# Computed substitutions in a nanobody against a bacterial N-acetyltransferase

Target, a bacterial N-acetyltransferase: MTIQQSDDGKHGTFQLFEGKVLAGEMAYTWAGDEMLIIDHTDVNEDFRGQGVGRKLLDELIAFVRERQVKVIPLCPFAKSVFDKDPSIRDVLKV

Starting design, a nanobody, with each chain numbered sequentially from its first residue: EVQLVESGGGLVQPGGSLRLSCAASGRTDILLFSAWFRQAPGQEREFVAGIYWEIDVTLYADSVRGRFTNSRDNSKNTLYLQMNSLRAEDTAVYYCAAIRKGGKAGYYDAEYYDYWGQGTLVTVSS

Modelled complex:
């Protein structure tokens, strides 16, 4: 599976592909240059139960850690992962 | 059904201040994001400032950053736009608008907004 990122400076997405098939997408919005909002996560029904949402979140976490950007998980899926996993809370906006 | 009603527009001198209000009523629990747009004669509607209903984060157009402050009072379902250091080019009809939950994340584009108020006129003139 391959993850692709698109970012126009205001809005961005991470997309996970299995070959040429879109398995899922995580969308975010910049709020200034040091914070982003995770807006939603969509998982292709044919790929449910394969950890698509977590793979997308992990890629987003790597992206923001490299740039020292903080995250607000408005998306319920992302929020639930942060609630359950203290190891990724370093990127949360307090 | 959601209803948005703007108020607080008026005539003000350059360098002056105004505070706009947007009262939201009805099914406000379905709202994700609300914003102020403005439209001068012969111009397209332009994003000014917006705020999420559930988190304390505001987006601003570059033209108003540092001069305008967007805020909300959740107890009254009311959004505010504090406009300071007003200039003649701020003259416009100001509209309150909202995107519902499950809508597209095109916050800067008027075409993605589901609900609109009637507008309130702001005139900045000597």
């Amino acid at each position: 599976m391959t993850i692709q990122q698109s970012d126009d400076g205001k809005h961005g997405t991470f997309q996970l592909f299995e070959g040429k098939v879109l398995a899922g997408e995580m969308a975010y919005t910049w709020a200034g240059d040091e914070m982003l909002i995770i807006d939603h996560t969509d998982v292709n029904e044919d790929f449910r139960g394969q950890g698509v949402g977590r793979k997308l979140l992990d890629e987003l976490i790597a992206f923001v850690r490299e740039r020292q950007v903080k995250v607000i998980p408005l998306c319920p899926f992302a929020k639930s992962v942060f609630d359950k996993d203290p190891s990724i809370r370093d990127v949360l906006k307090v | 059904e959601v209803q948005l009603v703007e108020s607080g527009g008026g005539l003000v001198q350059p360098g002056g201040s105004l505070r706009l209000s947007c009262a939201a009523s009805g099914r406000t629990d379905i709202l994700l994001f609300s914003a102020w747009f403005r439209q001068a004669p012969g111009q397209e509607r332009e994003f000014v400032a917006g705020i999420y209903w559930e988190i304390d984060v505001t987006l601003y157009a570059d033209s108003v950053r540092g001069r305008f402050t967007n805020s909300r009072d959740n107890s009254k379902n009311t959004l505010y736009l504090q406009m300071n250091s007003l200039r003649a080019e701020d003259t416009a009809v100001y509209y309150c608008a909202a995107i519902r939950k499950g809508g597209k994340a095109g916050y800067y584009d008027a075409e993605y907004y589901d609900y609109w108020g009637q507008g309130t006129l702001v005139t900045v003139s000597s």

Every structure and every binding outcome given here is computed, and none has been measured.

## CDR2 and the neighboring CDR3 residues

Trial 1 combines two substitutions in the starting design, which is the first template: Y52P in CDR2 and Y108A in CDR3. Predicted binding is reduced, so the template stays as it is. In the template, binder Y52 rests against target I37 and L74 and hydrogen-bonds to target D39, while Y108 lies against target K10. The variant has no dependable modelled pose, so its new contacts cannot be read. Both substitutions remove an aromatic ring, which probably costs contact area, but the pair does not show which loss matters more.

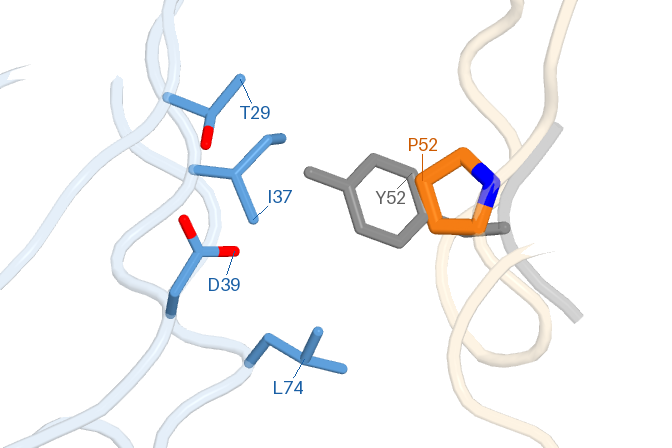
Close-up of Y52P laid onto the earlier design's pose, with the old side chain in gray, the new one in orange and target residues T29, I37, D39 and L74 in blue. These views use one predicted model apiece and draw its polar contacts as dashes; the text goes by what most predictions agree on, which may be fewer bonds.

Trial 2 makes the single CDR2 substitution I55P. It is predicted to be harmful, and the template is kept. I55 places a branched, greasy side chain against I37, a strand residue of the target. With proline the model no longer settles on a trustworthy interface. Proline is smaller and also restricts the backbone, so either property may be at fault.

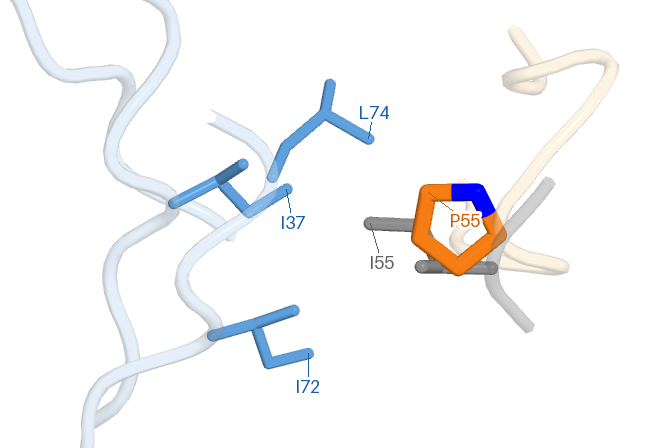
Close-up of I55P, with target residues I37, I72 and L74.

Trial 3 pairs V57G in CDR2 with A105S in CDR3. Predicted affinity falls steeply, and the template does not change. V57 sits against M35 and I37 of the target, both nonpolar, whereas A105 makes only marginal contact with H11, T29 and D39. Glycine has no side chain to offer M35 and I37, which is a likely part of the loss. Still, the two substitutions are not separated, and the variant's pose is too uncertain to show its contacts.

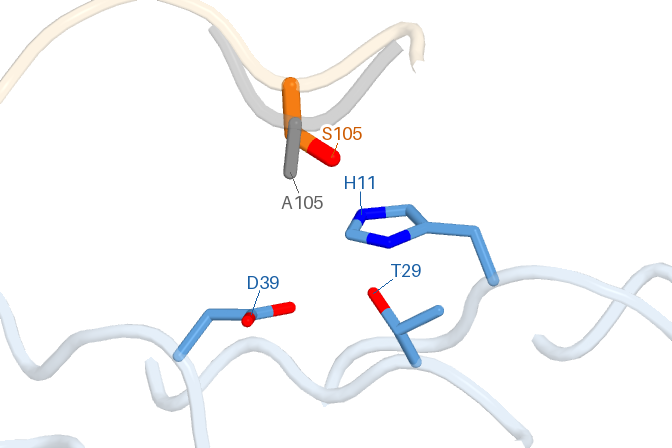
Close-up of A105S laid onto the earlier design's pose, with target residues H11, T29 and D39.

Trial 4 tests Y107N in CDR3. Predicted binding is unchanged, and the substitution is not carried forward. The template's Y107 rests against target T29 and hydrogen-bonds to D39. N107 keeps only slight contact with H11 and T29. Elsewhere, Y52 loses its hydrogen bond to D39 and I55 its contact with I37. Losses like these would normally go with a drop in predicted affinity, so the contacts do not explain the level result.

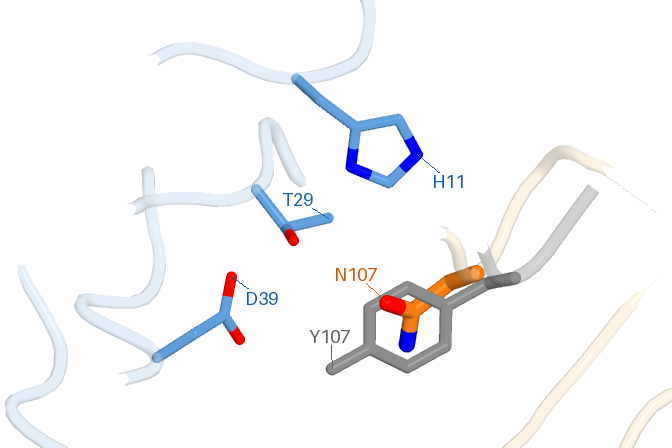
Close-up of Y107N, with target residues H11, T29 and D39.

## The CDR2 side chains from 52 to 59

Trial 5 introduces L59P, near the end of CDR2. The change is computed to be strongly unfavorable, and the template stands. L59 lies against A31, a small nonpolar residue in a target loop. The proline variant yields no reliable pose. Proline has a smaller side chain and a stiffer backbone than leucine, and may fill this spot poorly.

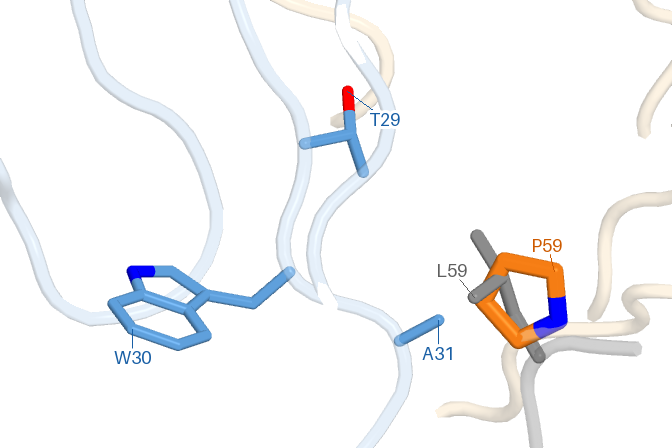
Close-up of L59P, with target residues T29, W30 and A31.

Trial 6 returns to position 55 with I55T. Predicted affinity drops sharply, and the template is retained. Threonine is branched like isoleucine but smaller, and it carries a polar hydroxyl. That makes it a less natural partner for the greasy side chain of target I37, which I55 touches in the template. Where T55 would sit is not modelled with confidence.

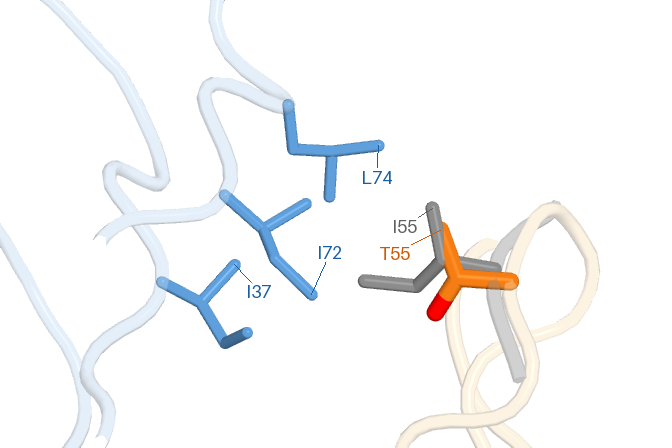
Close-up of I55T laid onto the earlier design's pose, with target residues I37, I72 and L74.

Trial 7 places an acid at position 59 through L59E. It is predicted to be very harmful, and the template remains. The leucine's contact with target A31 is nonpolar, and glutamate would bring a negative charge to the same place. The cost of burying that charge is a reasonable explanation, though the variant's own contacts are not reliably modelled.

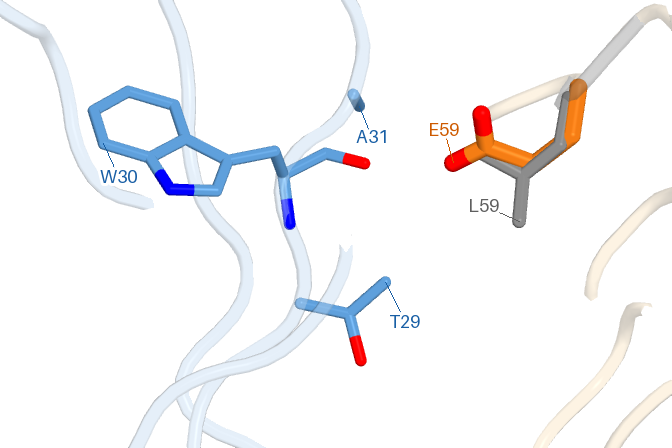
Close-up of L59E laid onto the earlier design's pose, with target residues T29, W30 and A31.

Trial 8 joins Y52M to L59N, both in CDR2. Predicted binding is greatly reduced, and neither substitution is kept. Methionine is nonpolar but lacks the ring and hydroxyl with which Y52 meets I37, L74 and D39. Asparagine replaces the greasy leucine beside A31 with a polar amide. Either change could contribute, and the trial cannot divide the blame. No firm pose emerges for the variant.

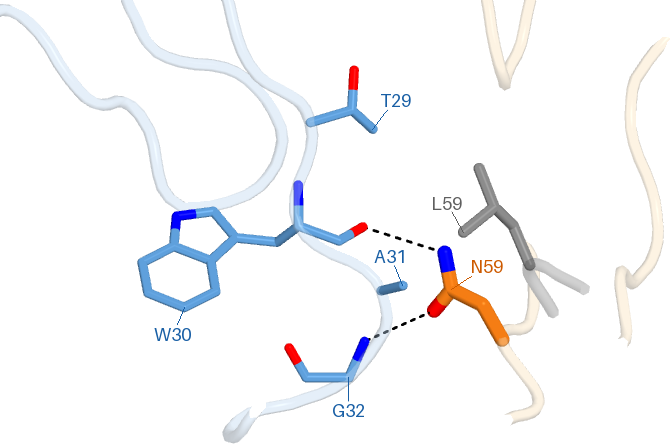
Close-up of L59N, with target residues T29, W30, A31 and G32.

Trial 9 brings in two phenylalanines, E54F and L59F. Together they are computed to be highly unfavorable, and the template is unchanged. E54 only grazes target L74, while L59 has the more substantial contact, with A31. Phenylalanine stays nonpolar at 59 but is bulkier and flatter than leucine, so shape may matter there as well as greasiness. The modelled pose is not dependable, and E54F may share responsibility.

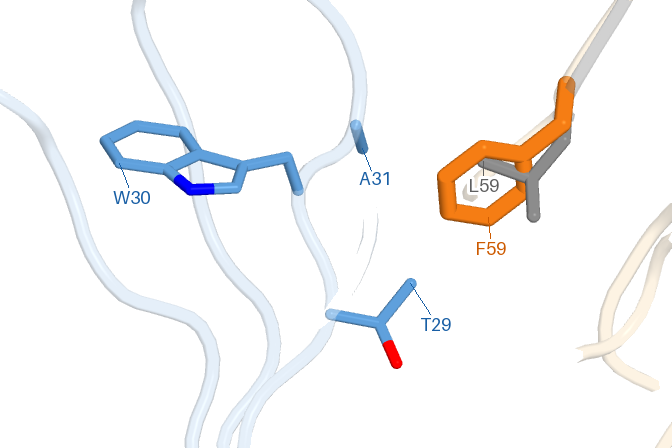
Close-up of L59F laid onto the earlier design's pose, with target residues T29, W30 and A31.

Trial 10 tries the largest side chain at position 55, I55W. Predicted affinity falls by a wide margin, and the template holds. Tryptophan is nonpolar, so lost greasiness is not an obvious cause. Its size is the likelier problem, since it has to fit where isoleucine lies against target I37. The model finds no convincing placement for it.

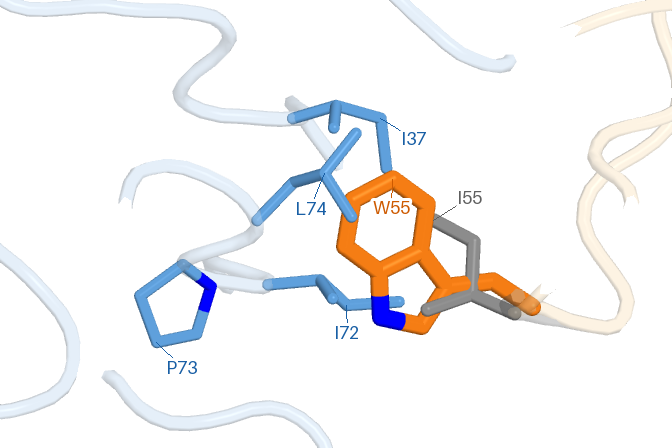
Close-up of I55W laid onto the earlier design's pose, with target residues I37, I72, P73 and L74.

Trial 11 alters two neighboring contacts at once, I55F and V57L. This pair is predicted to be severely harmful, and the template persists. I55 touches I37, and V57 touches both M35 and I37. The replacements are also nonpolar but larger, which suggests that this part of the interface has limited room. The variant's pose is unreliable, and the effects of the two substitutions cannot be told apart.

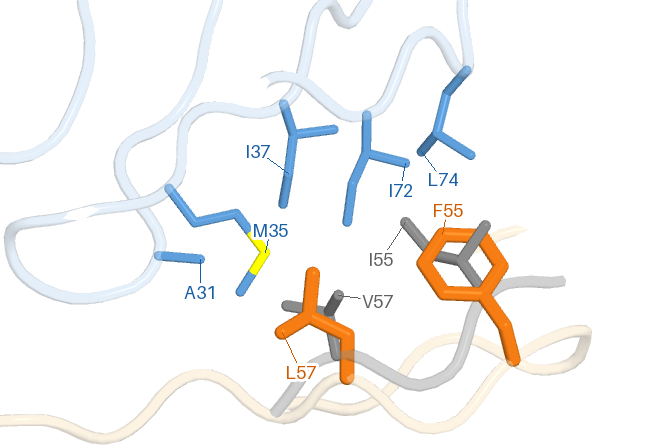
Close-up of I55F and V57L, with target residues A31, M35, I37, I72 and L74.

## CDR3 from position 105 to 114

Trial 12 substitutes G106R in CDR3. Predicted binding is greatly improved, and the variant becomes the new template. G106 has no steady contact with the target, and R106 gains only a marginal one, with the strand residue H11. Arginine adds length and a positive charge, either of which might help, but so slight a contact does not account for so large a gain.

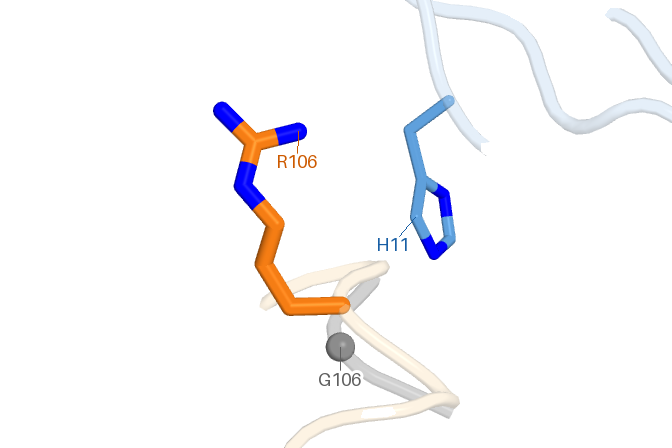
Close-up of G106R, with target residue H11.

Trial 13 changes the new residue again, with R106N. Predicted affinity falls, and R106 stays in the template. N106 actually rests more firmly against target H11 than the arginine does. Meanwhile, its neighbor A105 loses its contact with target D39. Asparagine is shorter and uncharged, so the arginine's value may lie in its charge or reach rather than in its contact with H11.

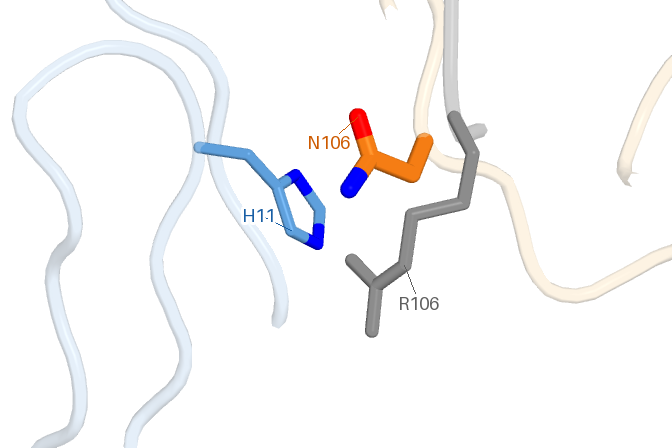
Close-up of R106N, with target residue H11.

Trial 14 applies A105S and D114N, both in CDR3. Predicted binding is improved, and the pair is carried into the template. Residue 105 keeps its backbone hydrogen bond to H11 and its contact with D39, and as serine it gains a hydrogen bond to target H40. Position 114 has no steady target contact before or after, and V57 lets go of M35. The new polar contact plausibly helps, but D114N also removes a negative charge, and the two effects are not isolated.

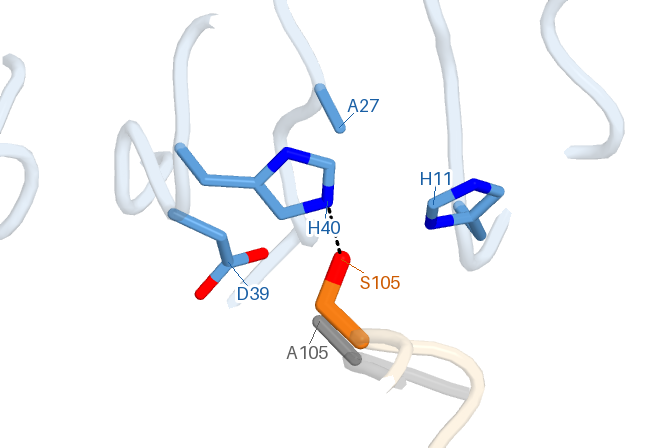
Close-up of A105S, with target residues H11, A27, D39 and H40.

## CDR2 and its CDR1 neighbor

Trial 15 makes the substitution Y52F. Predicted binding is unchanged, and the template keeps its tyrosine. F52 still rests against I37 and L74 but gives up the hydrogen bond to D39. Other contacts shift too. Binder K104 meets H40 and forms a salt bridge with target D42, and Y108 reaches T29, while I55 loses I37 and I72 and S105 loses its backbone hydrogen bond to H11. These gains and losses may roughly cancel.

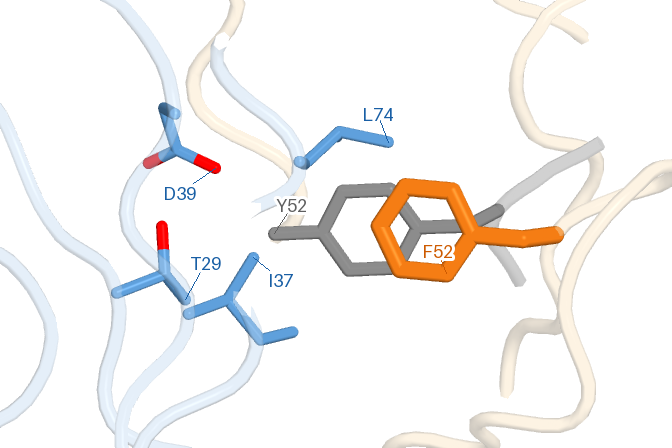
Close-up of Y52F, with target residues T29, I37, D39 and L74.

Trial 16 combines L32G in CDR1 with V57D in CDR2. The pair is computed to be markedly unfavorable, and the template is left alone. L32 only skims L74, whereas V57 lies against I37. Aspartate would set a negative charge against that nonpolar residue, a probable source of trouble, although L32G may add to it. The variant has no trustworthy pose.

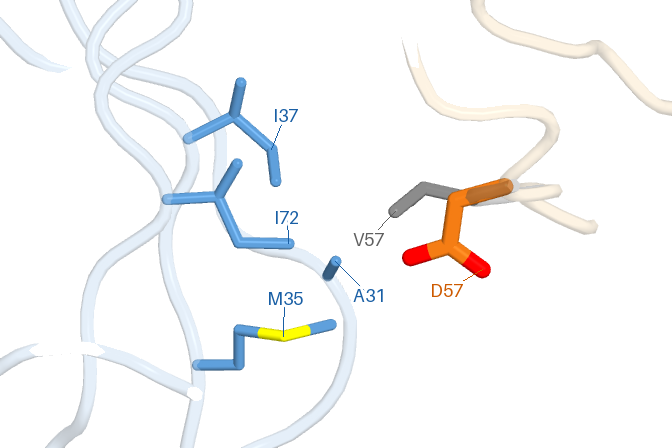
Close-up of V57D laid onto the earlier design's pose, with target residues A31, M35, I37 and I72.

Trial 17 shortens an acid with E54D. It is predicted to be harmless, and the template is not replaced. E54 has only a slight contact with L74, and D54 has no steady one. The negative charge is preserved and little contact was there to lose, which fits the level outcome.

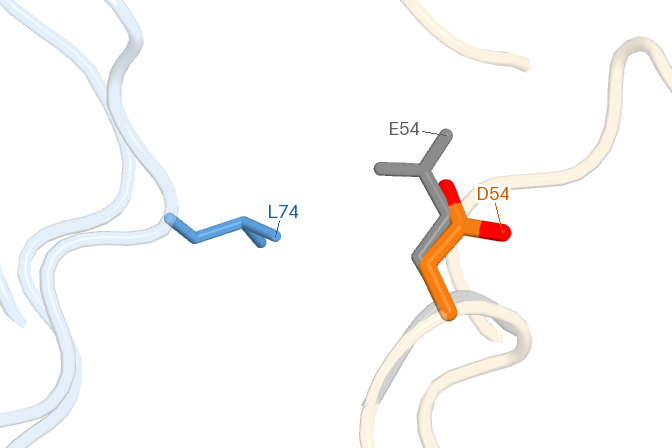
Close-up of E54D, with target residue L74.

The best design overall is the template set in trial 14, which carries G106R, A105S and D114N. Its predicted binding is far better than the starting design's, and its modelled interface is moderately confident.

Best design: EVQLVESGGGLVQPGGSLRLSCAASGRTDILLFSAWFRQAPGQEREFVAGIYWEIDVTLYADSVRGRFTNSRDNSKNTLYLQMNSLRAEDTAVYYCAAIRKGGKSRYYDAEYYNYWGQGTLVTVSS

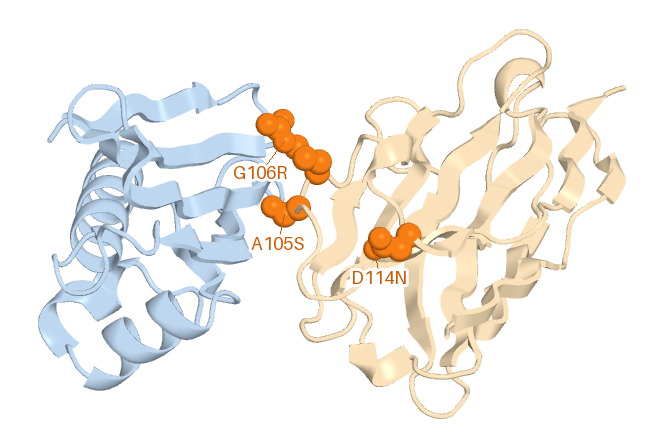
The whole final complex, with the target in pale blue, the binder in pale orange and the side chains that differ from the start as orange spheres.

## What this target wants from a binder

The predictions favor a compact, nonpolar CDR2 surface against the target's I37, A31 and L74. Position 55 is best left as isoleucine: proline, threonine and tryptophan all lower predicted binding when tried alone. Its contact with I37 is not a complete guide, however, because that contact also vanishes in two variants whose predictions hold level. Position 59 favors leucine, and proline or glutamate alone is heavily penalized. Asparagine and phenylalanine also fare badly there, but only alongside other substitutions. Valine looks best at 57, with the caution that glycine, leucine and aspartate are each tested only in pairs.

At position 52 an aromatic ring appears sufficient, since phenylalanine matches tyrosine without the hydrogen bond to D39. Position 54 tolerates a shorter acid.

In CDR3, arginine at 106 is the clearest single gain, and asparagine does not replace it. Serine at 105 is favored together with D114N, with their shares unknown, and it does not rescue the variant that also carries V57G. Position 107 accepts asparagine in the starting design, while the importance of Y108 remains unresolved. The changes to avoid are charge, proline or excess bulk where CDR2 meets the target's nonpolar residues.